Changing a minibinder's interface with a Gordonia acyl carrier protein

The target, an acyl carrier protein from Gordonia: MEINKSDIRGILDKYGKLTVAAEEVSDDTDLFTVGLTSHATVNVMLGLEDLYDVEFPEEILKKSTFSSVNSLASALSTLVAAGV

The starting binder, 75 residues long: PPNMTPEEIAEVIFMLSMLIGREIKKNPELSREELKAFSDRLVEEQASKMPDETADAFREYMDGVFDLLIEFLRQ

The two are predicted to dock like this:
């Protein structure tokens, strides 16, 4: 399954509670500066896990993983390639 | 064992919050007591890697914030 940043933005719009539309956020913008909270991050994680049929392993459960569209895309690419 | 920086402690707290949050969302019927037991297992696993004074402070902190944390995560 390929990683599409548009799908990531859809999850962010649905669960991220951002102060702006995810389409307005650049790929490298720090999501925590535009309204992503720890609570919303859990929901974003679960939405992405459902979408790509993966589970984020403990060692990547850190702020840097969820800090941007790019970091999410990179983590998801790695997880999908490993089939986890 | 080396002392932990505030940033290292904050990263552990972030990771635990994500793990507890996932547990809450996947098992919405869990009681406060069951969630506390889950949280305490995670806290002790991390605390066992810390110097004694840091571990004691970490345990106290997590105990002190537990109810507020699960309130946030249930939203």
């Amino acid at each position: 399954m390929e990683i599409n940043k548009s799908d990531i933005r859809g999850i962010l719009d649905k669960y991220g509670k951002l102060t702006v539309a995810a389409e307005e956020v650049s790929d490298d913008t720090d999501l925590f500066t535009v309204g992503l909270t720890s609570h919303a991050t859990v929901n974003v994680m679960l939405g992405l896990e459902d979408l790509y049929d993966v589970e984020f392993p403990e060692e990547i459960l850190k702020k840097s993983t969820f800090s941007s569209v790019n970091s999410l895309a990179s983590a998801l690419s790695t997880l999908v390639a490993a089939g986890v | 064992p080396p002392n932990m920086t505030p940033e290292e402690i904050a990263e552990v707290i972030f990771m635990l919050s994500m793990l507890i949050g996932r547990e809450i969302k996947k098992n919405p019927e869990l009681s406060r007591e069951e969630l506390k037991a889950f949280s305490d297992r995670l806290v002790e696993e991390q605390a066992s890697k810390m110097p004694d004074e840091t571990a004691d402070a970490f345990r106290e902190y997590m105990d002190g914030v537990f109810d507020l944390l699960i309130e946030f995560l249930r939203q």

The site has a nonpolar patch formed by target Val42, Met45, Leu46, Leu61 and Phe66. Around it lie the acidic Glu49, Asp50, Glu55 and Glu58, the basic Lys62 and Lys63, and a helical stretch carrying His39. The binder lays its first helix across the patch, with its third helix near His39. All structures and binding changes here come from a computational model, and none is measured. Each variant is made from the current lead and compared with it.

The first variant is M18E+L19H. Binder Met18 rests on target Thr41, Val42, Met45, Leu61 and Phe66, while Leu19 touches Glu58 and Leu61. The pair may render the binder far less potent at binding the target. The model finds no reliable pose, so there are no new contacts to read. Burying a carboxylate in a nonpolar patch is probably costly, though the histidine could contribute too.

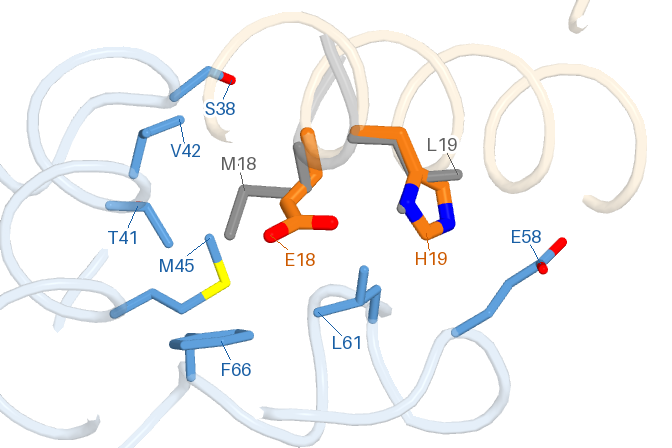
M18E+L19H laid onto the earlier design's pose near target Val42, Met45, Glu58 and Leu61, with old side chains gray, new ones orange and target residues blue. These views use one predicted model apiece and draw its polar contacts as dashes; the description keeps to bonds found in a majority of the models.

S17T changes a binder serine that only grazes target Val42. It appears to improve predicted binding and becomes the current lead. Thr17 lightly touches both Ser38 and Val42. Its extra methyl may fill a little space, although such faint contacts hardly explain the gain.

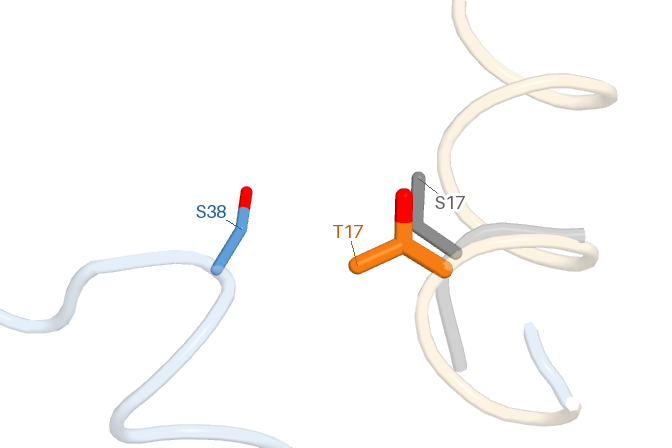
S17T beside target Ser38.

M15A shortens a binder side chain lying against target Glu58 and Leu61. This first-helix change leaves predicted binding about as is, and the lead keeps Met15. Ala15 just brushes Leu61, while the third helix gains some contacts with His39 and loses another. The methionine seems to add little, or the shifts elsewhere make up for it.

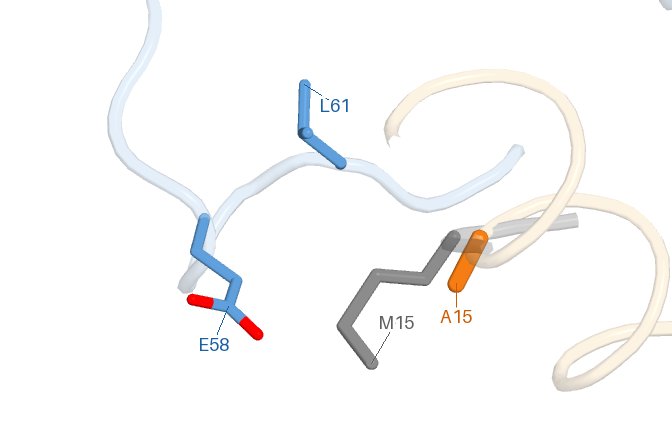
M15A with target Glu58 and Leu61.

M18L+K26R changes the methionine on the nonpolar patch and a binder lysine that forms salt bridges with target Glu49 and Glu55. The variant behaves in the model much like the current lead and is not kept. Leu18 reaches the same residues as methionine, and Arg26 retains both salt bridges. Each replacement preserves the original chemistry, which likely explains the tie.

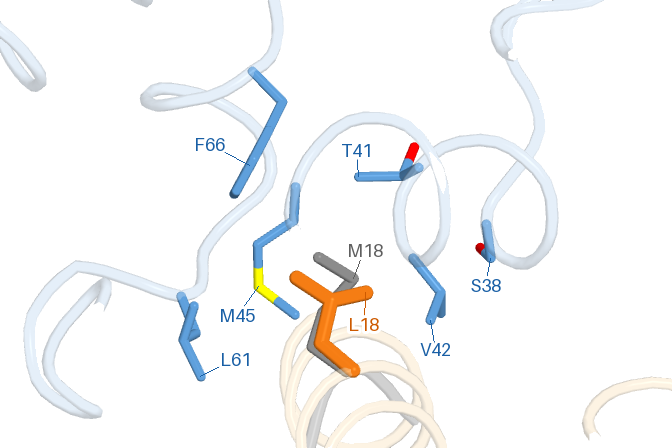
M18L among target Thr41, Val42, Met45, Leu61 and Phe66.

L19F puts an aromatic ring in place of the binder leucine touching target Glu58 and Leu61. It may render the binder less potent, so the lead keeps leucine. Phe19 touches only Leu61. Binder Met15 also loses Glu58, which gains a salt bridge with binder Arg41. The ring may fit this spot poorly enough to rearrange its neighbors.

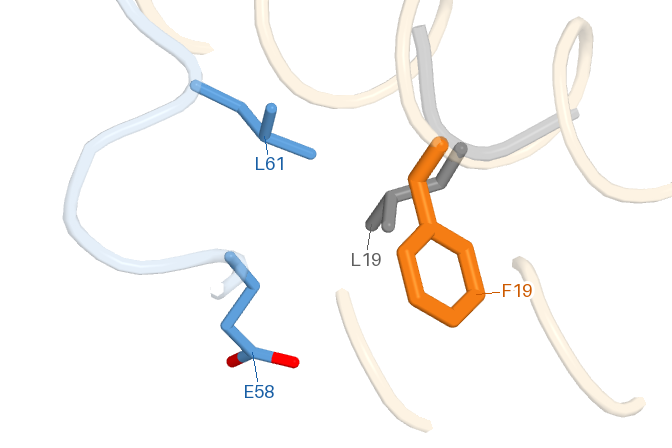
L19F next to target Glu58 and Leu61.

In K25M+F72Y, the original binder lysine leans on target Leu46 and the phenylalanine, in the third helix, has only slight contact with His39. The pair appears to improve predicted binding, and both changes join the lead. Met25 stays on Leu46, while Tyr72 settles against His39 and Ala40. An uncharged side chain plausibly suits the leucine better, and the tyrosine makes fuller contact, but either could be responsible.

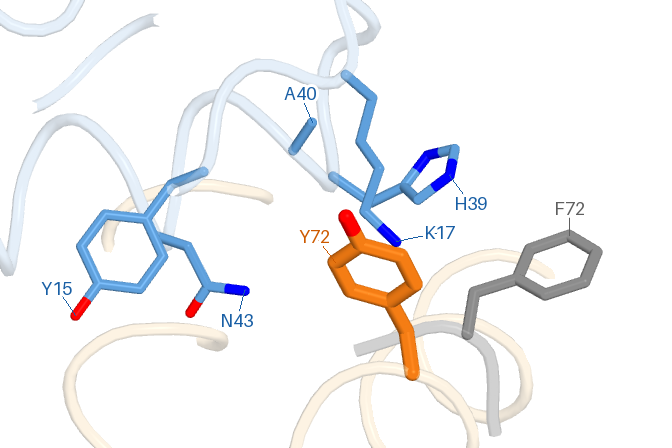
F72Y near target Lys17, His39, Ala40 and Asn43.

F14V replaces a binder ring surrounded by target Phe32, Ser38, Thr41, Leu61, Lys62, Lys63 and Phe66. This aromatic-to-aliphatic change greatly weakens predicted binding and is dropped. Val14 reaches only the lysines. It is presumably too short to fill the pocket and meet the nonpolar residues lining it.

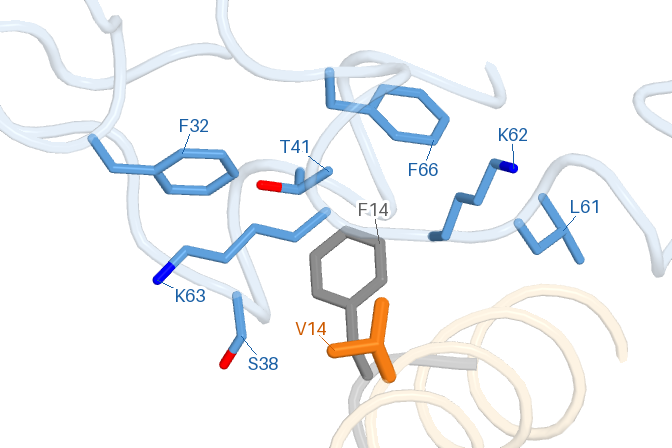
F14V amid target Phe32, Leu61, Lys62, Lys63 and Phe66.

K26R+L68E changes the binder lysine paired with target Glu49 and Glu55, along with a leucine resting on His39. In the model this variant behaves as an improved binder, and it becomes the current lead. Arg26 now bridges Glu49 and Asp50 and lies against Leu46, while Glu68 stays on His39. Arginine's broad charged group may suit the acidic cluster, and a polar residue may suit the histidine. Since K26R gave no net gain alongside M18L, the arginine cannot simply be given the credit.

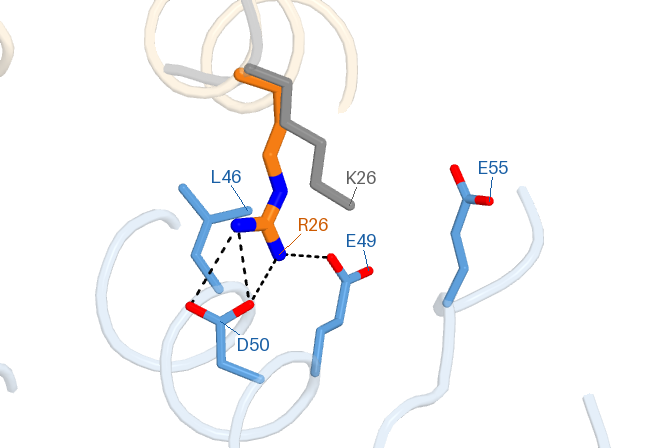
K26R with target Leu46, Glu49, Asp50 and Glu55.

E11Y+F14Y introduces two tyrosines, replacing a binder glutamate that skims target Lys62 and Lys63 and the phenylalanine in the pocket. The pair may render the binder less potent and is not kept. Tyr11 lies against Lys62. Tyr14 holds Leu61, Phe66 and the lysines but loses Phe32 and Ser38, and binder Arg26 shifts from Leu46 and Asp50 to Glu55. The pocket may have trouble accommodating a hydroxyl, though this variant cannot separate the two changes.

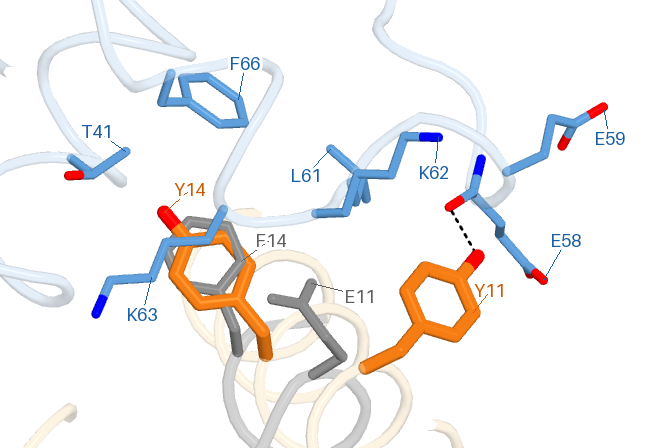
E11Y+F14Y near target Leu61, Lys62, Lys63 and Phe66.

F14I+G21F changes the same pocket ring and a binder glycine that sits just within reach of target Val42. The combination appears to impair predicted binding severely and is set aside. No dependable pose emerges. Isoleucine may underfill the pocket, as valine seems to, and a ring at position 21 may crowd a spot that previously held no side chain.

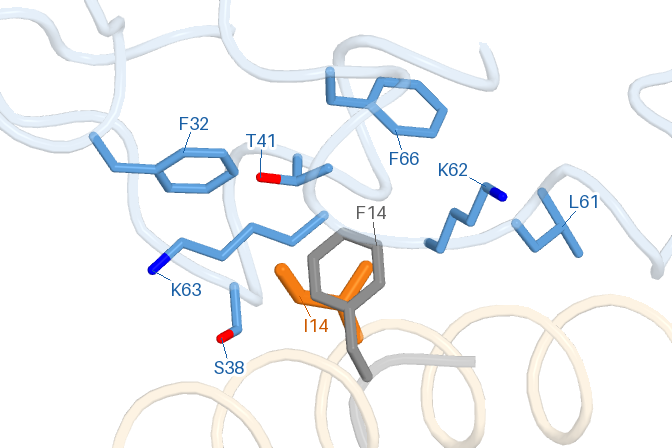
F14I with target Phe32, Ser38, Leu61 and Phe66.

L69N+Y72D changes two third-helix residues of the binder, both resting on target His39, with the tyrosine also on Ala40. This double polar substitution sharply weakens predicted binding, and the lead stands. Both new residues hydrogen bond to His39, but the Ala40 contact disappears and binder Leu73 leaves Val42. The hydrogen bonds probably fail to repay the lost packing, especially as these polar groups must give up water to form them.

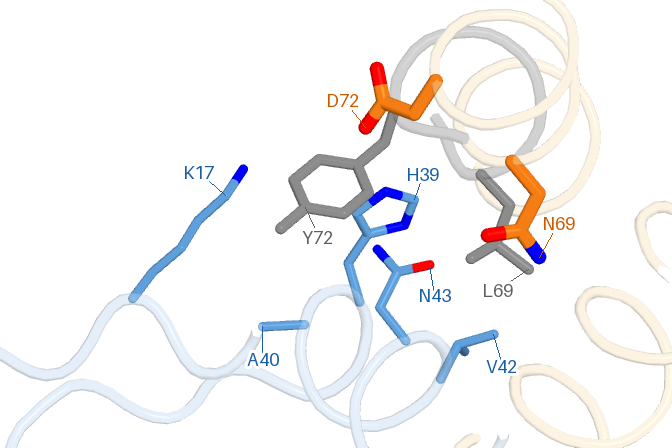
L69N+Y72D around target His39, Ala40 and Val42.

M18Y swaps the binder methionine spanning target Thr41, Val42, Met45, Leu61 and Phe66 for a large polar aromatic. The variant behaves in the model as a badly compromised binder and is discarded. Tyr18 keeps Met45 and Leu61 but loses the rest and hydrogen bonds to Glu49. Binder Arg22, meanwhile, loses both Met45 and its salt bridge to Glu49. The tyrosine seems to abandon part of the patch and displace a useful neighbor.

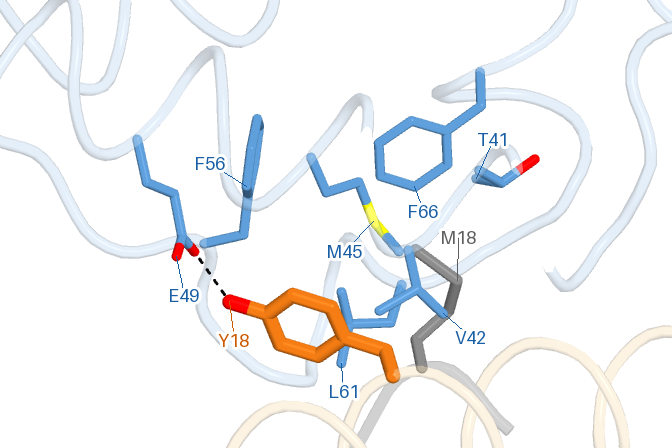
M18Y among target Val42, Met45, Glu49, Leu61 and Phe66.

M18S+L19V shrinks that methionine and the adjacent binder leucine on target Glu58 and Leu61. The pair may render the binder less potent, so neither change is kept. Ser18 touches only Met45 and Leu61, and Val19 only Glu58. The shorter side chains likely leave the nonpolar patch poorly covered.

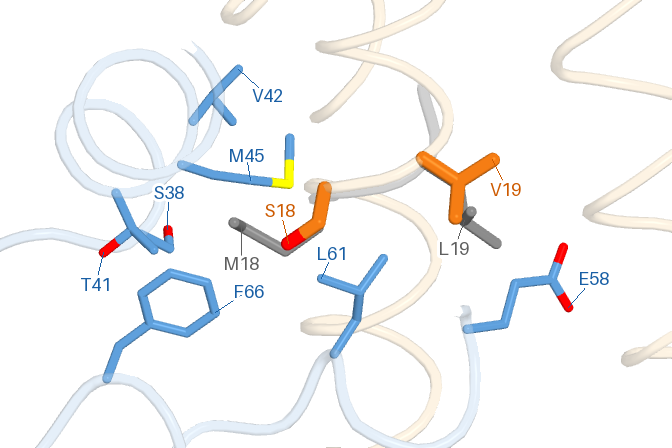
M18S+L19V facing target Val42, Met45, Glu58 and Leu61.

R22V+E68I replaces two charged binder residues. Arg22 lies along target Met45 and Leu46, forms salt bridges with Glu49 and Glu55, and hydrogen bonds to the Phe56 backbone, while Glu68 touches His39. The pair appears to impair predicted binding greatly and is dropped. Val22 retains only Leu46, whereas Ile68 still meets His39. Losing the arginine's network is the likelier cause, though it is not tested alone.

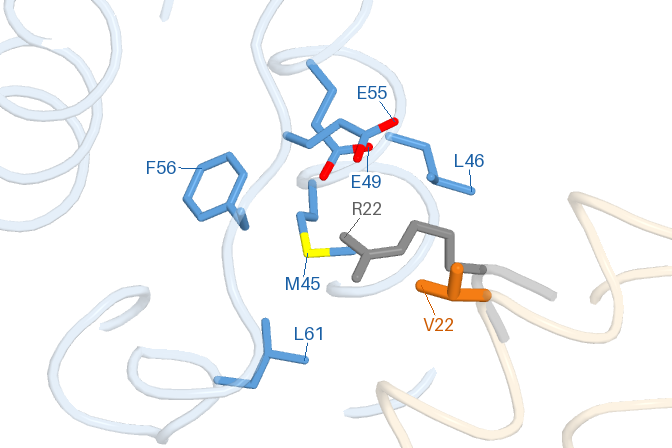
R22V with target Met45, Leu46, Glu49, Glu55 and Phe56.

E11F+L73H changes the binder glutamate near target Lys62 and Lys63 and the leucine on Val42. This two-helix combination greatly weakens predicted binding and is not kept. Phe11 rests on Lys62 and His73 still touches Val42, while binder Phe14 loses Ser38 and Tyr72 gains a hydrogen bond to Lys17. These contacts do not explain so large a drop. A polar ring may be a poor partner for Val42, or an aromatic at position 11 may be disruptive.

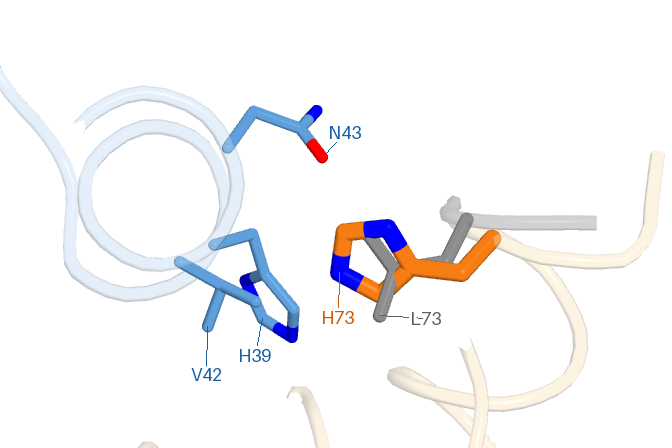
L73H near target His39, Val42 and Asn43.

E11L removes the charge from that same binder glutamate, lightly touching target Lys62 and Lys63. The variant behaves in the model as roughly equivalent to the current lead, which stays. Leu11 only brushes Lys62. Any attraction between the glutamate and the lysines seems to count for little.

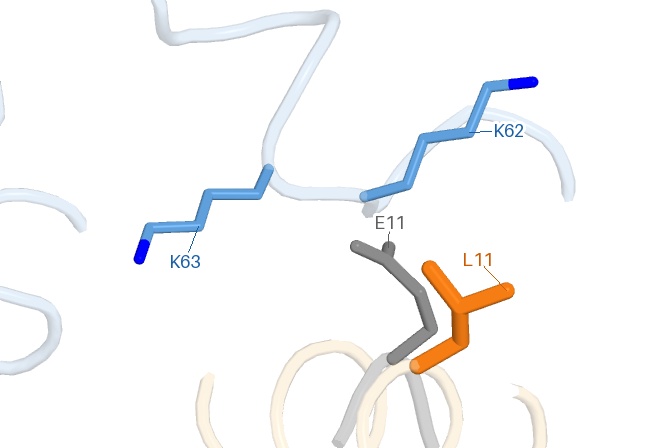
E11L beside target Lys62 and Lys63.

E11Q gives binder Glu11, at the fringe of those lysines, an amide of similar size. It may leave the binder about equally potent and is not adopted. Gln11 lies against Lys62 and hydrogen bonds to the target's Leu61 backbone, while binder Phe14 loses Ser38. A hydrogen bond at the rim may be worth little more than the one to water it replaces.

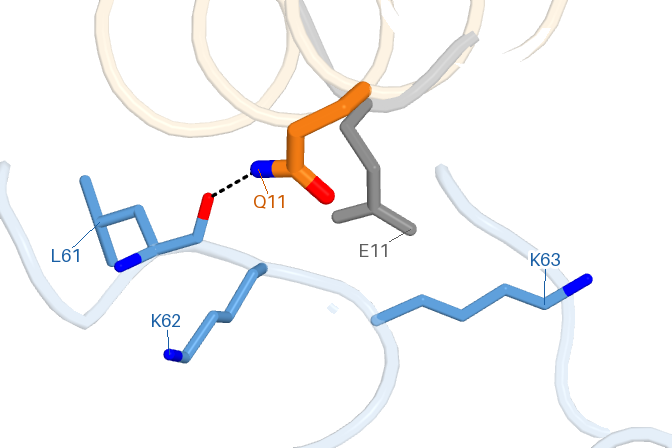
E11Q with target Leu61, Lys62 and Lys63.

E68Q neutralizes the binder glutamate resting on target His39. It appears to have essentially no effect on predicted binding, so Glu68 stays. Gln68 makes the same contact, suggesting that the negative charge is dispensable here.

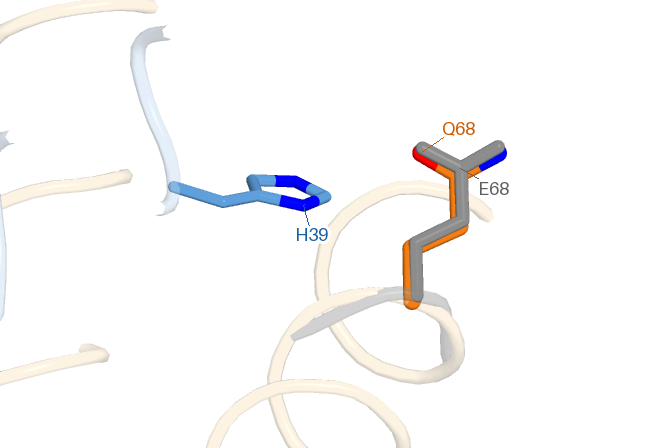
E68Q against target His39.

The best design overall is S17T+K25M+K26R+L68E+F72Y. It has a confidently modelled interface and is predicted to bind far better than the starting binder.

Its sequence: PPNMTPEEIAEVIFMLTMLIGREIMRNPELSREELKAFSDRLVEEQASKMPDETADAFREYMDGVFDELIEYLRQ

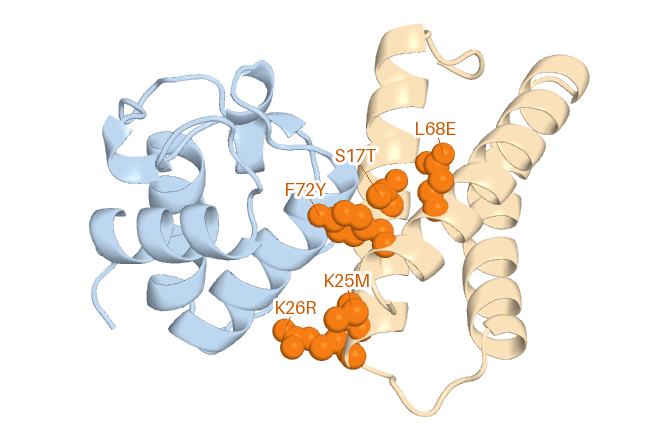
The final complex, with the target pale blue, the binder pale orange and the side chains that differ from the start as orange spheres.

For this target, the predictions favor a nonpolar center on the binder's first helix. Position 14 does best with phenylalanine, reaching target Phe32, Leu61 and Phe66. Position 18 suits methionine, and apparently leucine, across Val42, Met45 and Leu61, and position 19 does best with leucine. Shrinking these residues, or giving them charged, polar or bulkier side chains, fares worse wherever it is tried, although often alongside a second change.

Beside that center, the predictions favor long basic side chains facing the target's acids, with binder Arg22 at Glu49 and Glu55 and Arg26 at Glu49 and Asp50. Threonine at 17 is a gain by itself, and Met25 on target Leu46 is part of a favorable pair. On the third helix, the favored set is Leu69 and Tyr72 at target His39 and Leu73 on Val42, with either glutamate or glutamine at 68.

Position 15 accepts alanine, and position 11 accepts leucine or glutamine, though both variants with an aromatic there fare worse. Above all, the predictions argue against giving up close packing or the Arg22 network in exchange for a new hydrogen bond.